Scientist: The target is a nuclear transport factor 2 family protein: MTKAEAYVDAWRLGYKGDFFLVDQIYHVDYKSFDYRTGIEANLEDDKVITSTLNAVMTIGHFQIIYESEEFLCIECFVKRNYTEISGSEPDYAVRITAVHYQDGKIIAQKTSTNPLDFDPSEYFEWNWEDYE

The starting minibinder is: DDRDELKEALEDVLGDDAEEIVDEFVDELDEADVDEDFVYKLAIVLRFFKKAQDNDAMDRDEIRIMLKAIIRKAQ

Colleague: All structures and binding changes here come from computer prediction, not measurement.

Scientist: Tell me if A57N with M66Y compromises binding.

Colleague: Yes, predicted binding is compromised. In the binder's loop, N57 adds a hydrogen bond to target R36 but loses touch with T37. On binder helix 4, Y66 trades target Y82 for L53, V56 and a hydrogen bond to R80. The new bonds may not repay the lost packing.

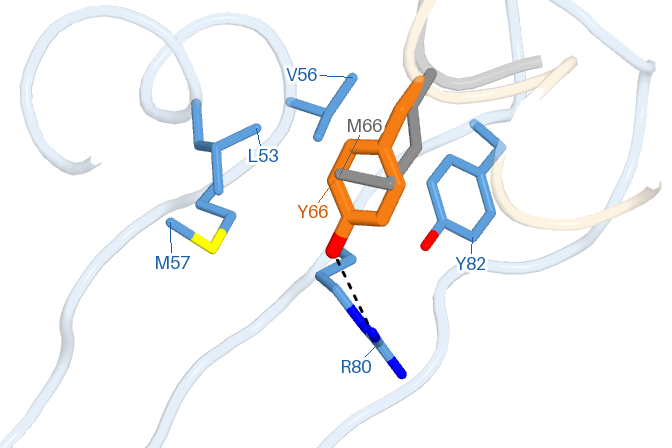
M66Y near target L53, V56, R80 and Y82, with the old side chain gray, the new one orange and target residues blue. Only one of the repeated predictions is pictured each time, with dashes for its possible hydrogen bonds; the description keeps to bonds found in a majority of the models.

Scientist: How would you characterise the impact of K41H and N55R on the bound state?

Colleague: The modelled bound state is destabilised. Both lie on binder helix 3. H41 still meets target V48, while R55 keeps the hydrogen bond to target T37's backbone and adds G38. These contacts don't explain the decline.

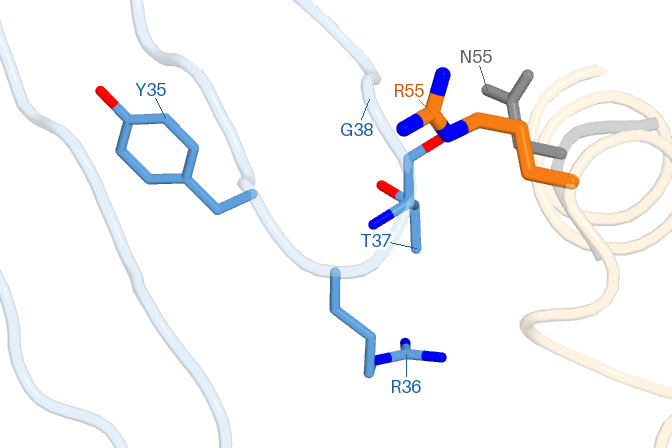
N55R beside target R36, T37 and G38.

Scientist: How does binding shift, if at all, with K51R and R72K?

Colleague: Predicted binding hardly shifts, so neither is kept. On helix 3, R51 rests against target I39 as lysine did. On helix 4, K72 leaves target I85 for a salt bridge with E84. Both preserve positive charge, which may be why they are tolerated.

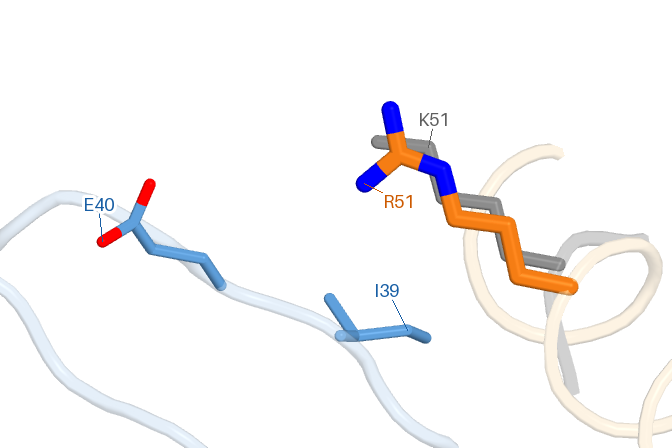
K51R beside target I39 and E40.

Scientist: Could I44W with F49M give the binder a tighter hold?

Colleague: No, a looser hold is predicted. On helix 3, W44 extends from target V48 to D45 and I49, but M49 loses phenylalanine's contact with target L53. A flexible methionine may cover that leucine less well than a ring.

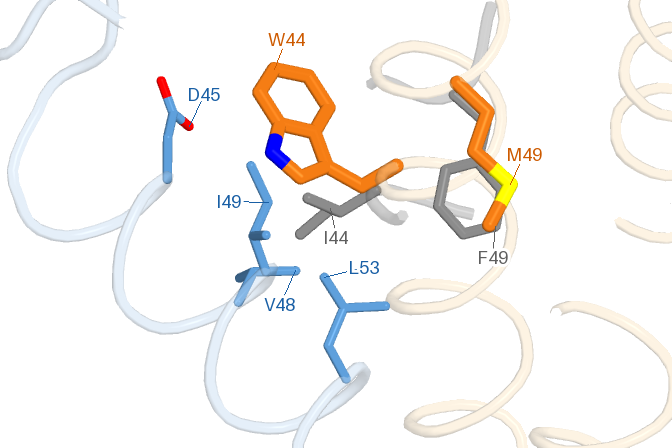
I44W and F49M near target D45, V48, I49 and L53.

Scientist: Tell me if F48L with M66V compromises binding.

Colleague: Yes, computed binding suffers. The smaller L48, on helix 3, keeps target I39 and I49 but misses A41, and the binder's F49 loses target L53. V66 still meets target Y82. The pair probably leaves this hydrophobic surface underfilled.

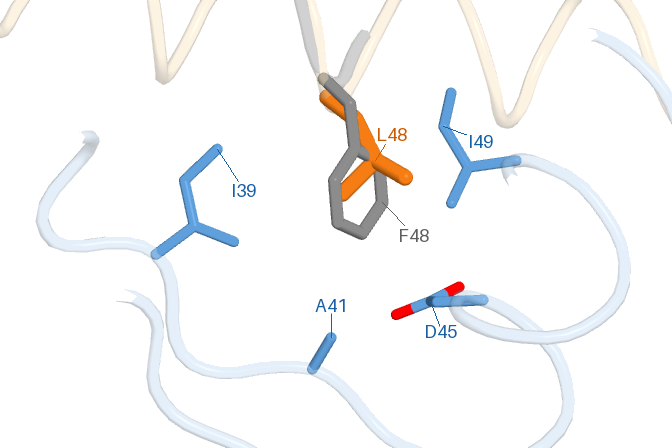
F48L among target I39, A41, D45 and I49.

Scientist: What do V45F and R47Q do to the bound state?

Colleague: It is greatly destabilised in the prediction, with no reliable placement of the binder. On helix 3, V45 sat against target I49 and T52, where a ring may not fit. Glutamine also cannot reproduce R47's salt bridge to target D45.

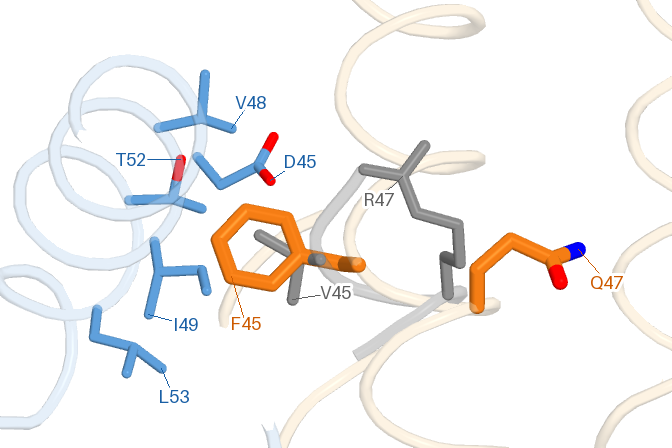
V45F and R47Q near target D45, I49 and T52.

Scientist: Can you tell me how binding shifts with K41Q and A57I?

Colleague: Predicted binding shifts sharply downward, and the binder's position becomes uncertain. K41 leaned on target V48, while A57 nestled against target R36 and T37, its backbone hydrogen-bonded to R36. A branched isoleucine might crowd that loop, though Q41 could contribute.

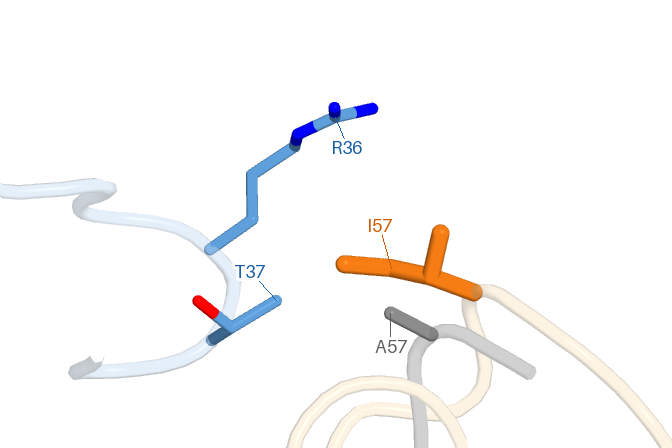
A57I beside target R36 and T37.

Scientist: Could F48D with E62G tighten the hold?

Colleague: No, the expected hold is far looser, with no dependable docking. Aspartate puts charge where phenylalanine covered the target's nonpolar I39, A41 and I49. Glycine removes E62's salt bridge from helix 4 to target R80. Either could be costly.

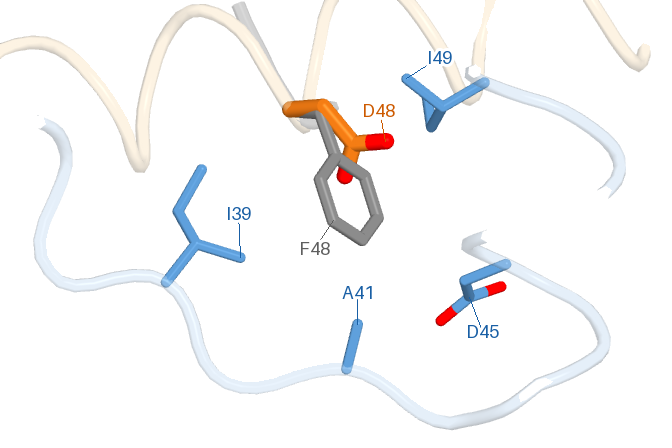
F48D laid onto the earlier design's pose, near target I39, A41, D45 and I49.

Scientist: Tell me if I44V with I70F compromises binding.

Colleague: Yes, severely, according to the prediction, which settles on no clear arrangement. I44 touched target V48, and I70, on helix 4, lay against target T52 and A55. Valine trims one carbon, whereas phenylalanine adds a ring that may crowd the target's helix.

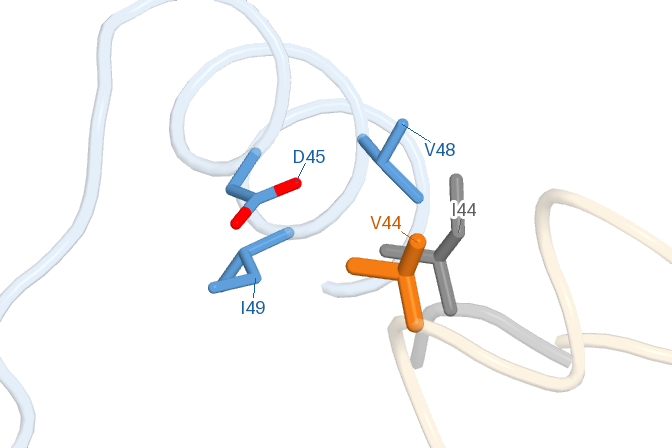
I44V near target D45, V48 and I49.

Scientist: How would you characterise the effect of M66K and I70V?

Colleague: The computed bound state is destabilised. K66 still touches target Y82 but brings positive charge near R80, and the binder's E62 loses its salt bridge there. V70 keeps target T52 but not A55. Repulsion and thinner packing may both matter.

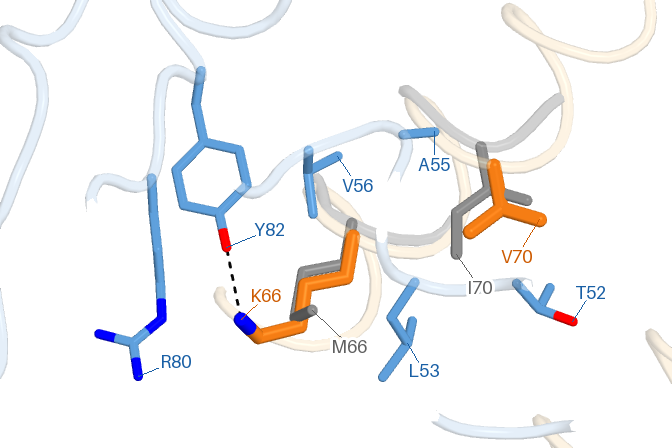
M66K and I70V near target T52, A55, R80 and Y82.

Scientist: Does binding shift with the N55Y and I70H variant?

Colleague: It shifts far downward in the prediction, leaving no trustworthy binding geometry. N55 hydrogen-bonded to target T37's backbone, which tyrosine may be too long to manage. Histidine puts a polar ring where isoleucine met target T52 and A55.

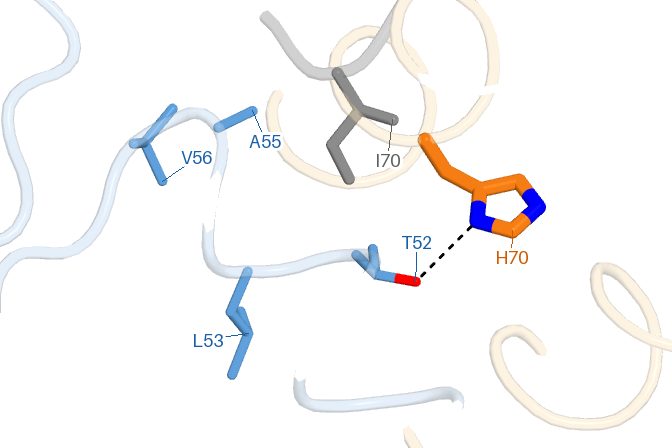
I70H near target T52, L53, A55 and V56.

Scientist: Could R47A with I70R give a tighter hold?

Colleague: No, a much looser one is predicted, without a convincing pose. Alanine gives up the salt bridge to target D45, and arginine brings length and charge to the spot against target T52 and A55.

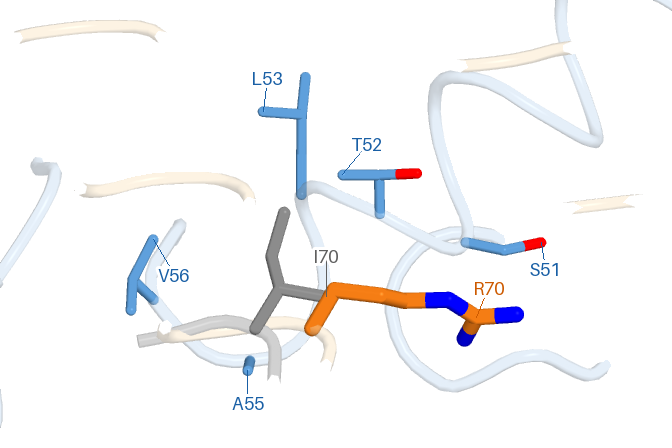
I70R near target S51, T52, A55 and V56.

Scientist: Tell me if K41R with I44V compromises binding.

Colleague: It doesn't; it strengthens predicted binding, making this the best design so far. R41 keeps target V48 and adds a hydrogen bond to T52, plausibly through arginine's longer reach. V44 touches target I49 as well as V48. Since valine is accommodated here, I70F looks the likelier problem in their earlier pairing.

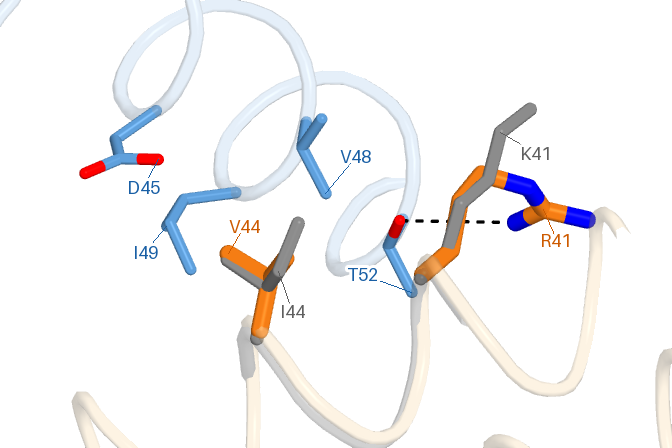
I44V and K41R near target D45, V48, I49 and T52.

Scientist: Building on that, how do E62F and K73R affect the bound state?

Colleague: The modelled bound state is destabilised, so both are dropped. On helix 4, R73 keeps target A55 and gains backbone hydrogen bonds to A55 and N81, plus a salt bridge to E84. But F62 exchanges the bridge to target R80 for contact with Y82, while binder A57 loses its bond to target R36 and binder V45 loses target I49. Those losses may outweigh the gains.

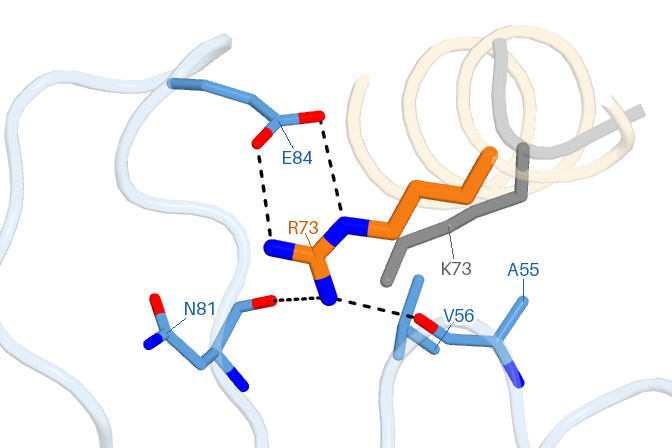
K73R near target A55, N81 and E84.

Scientist: Could you tell me how binding shifts with R64I and A69G?

Colleague: Predicted binding shifts upward, and this becomes the best design so far. Both sit on helix 4. Position 64 has no lasting target contact before or after. A69 pressed on target V56, whereas G69 only grazes A55, V56 and I85. Binder M66 now reaches target L53, so losing a methyl may let the helix settle closer, though neither mutation is isolated.

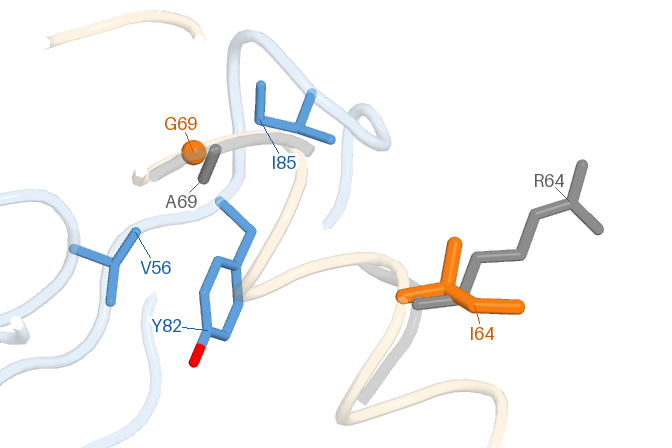
A69G and R64I with target V56, Y82 and I85.

Scientist: Could adding A43S and F48Y tighten the hold?

Colleague: Yes, a tighter hold is predicted, and both join the best design so far. Y48 retains the ring's contacts with target I39, A41, D45 and I49, and its hydroxyl hydrogen-bonds to D45. Binder V44 also reaches D45. Tyrosine seems suited to a greasy patch with an acidic edge. Position 43, on helix 3, stays off the target, though serine could help indirectly.

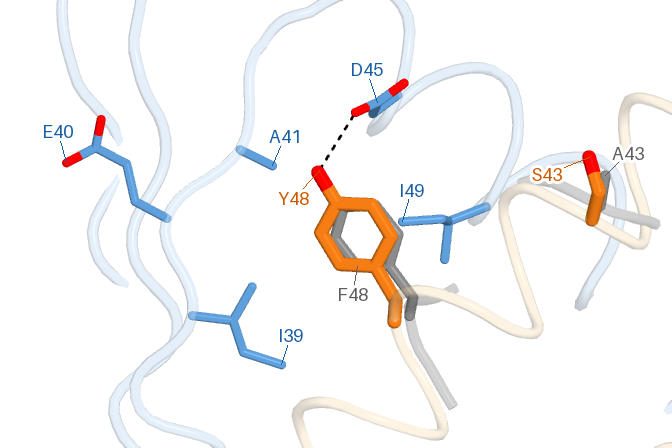
F48Y and A43S with target I39, A41, D45 and I49.

Scientist: Tell me if V13A with M58Y compromises binding.

Colleague: Yes, predicted binding is badly compromised. Position 13, on helix 1, makes no steady target contact either way. In the loop, M58 only brushed target R36, while Y58 lies against it and forms a hydrogen bond. However, binder Y48 loses target A41 and D45, including its hydrogen bond. Y58 may pull the binder askew, or A13 may loosen its fold.

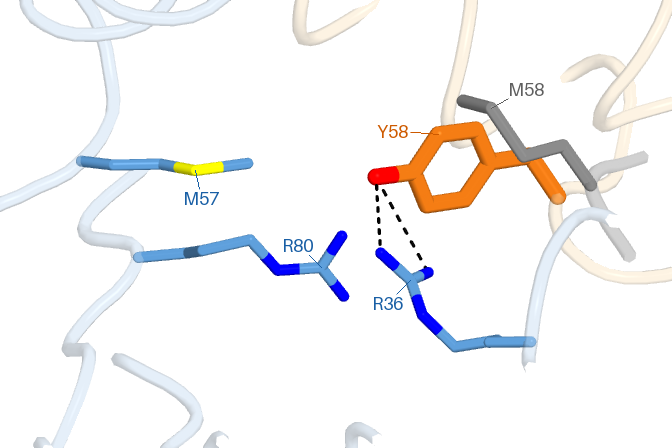
M58Y near target R36, M57 and R80.

Scientist: Which design comes out best overall?

Colleague: The one carrying K41R, A43S, I44V, F48Y, R64I and A69G, with a confidently modelled interface and far better predicted binding than the start: DDRDELKEALEDVLGDDAEEIVDEFVDELDEADVDEDFVYRLSVVLRYFKKAQDNDAMDRDEIIIMLKGIIRKAQ

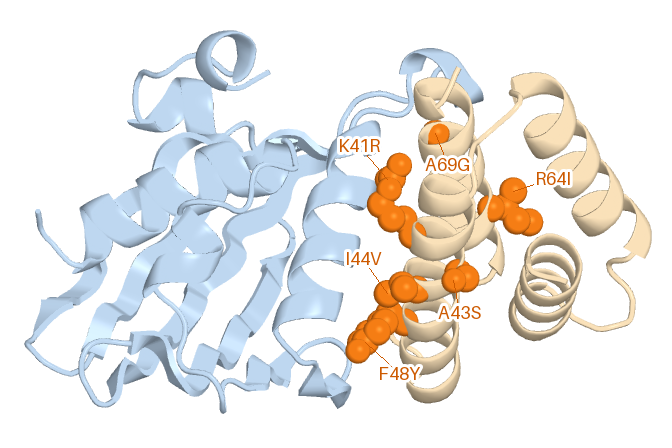
The final complex, with the target pale blue, the binder pale orange and side chains that differ from the start as orange spheres.

Scientist: So what does this target want from a binder?

Colleague: The mutations came in pairs, so individual preferences are inferred. On binder helix 3, the predictions favor tyrosine at 48, covering target I39, A41 and I49 while bonding to D45. They favor arginines at 41 and 47, reaching target T52 and D45, compact valines at 44 and 45, and phenylalanine at 49 against target L53. Binder N55 and a small A57 secure the target's backbone at T37 and R36.

On helix 4, they favor glutamate at 62 opposite target R80, methionine at 66 against target L53 and Y82, very little bulk at 69, and isoleucine at 70 against target T52. They argue against positive charge at 66, a smaller or acidic residue at 48, rings or charge at 70, and new hydrogen bonds that come at the expense of established contacts.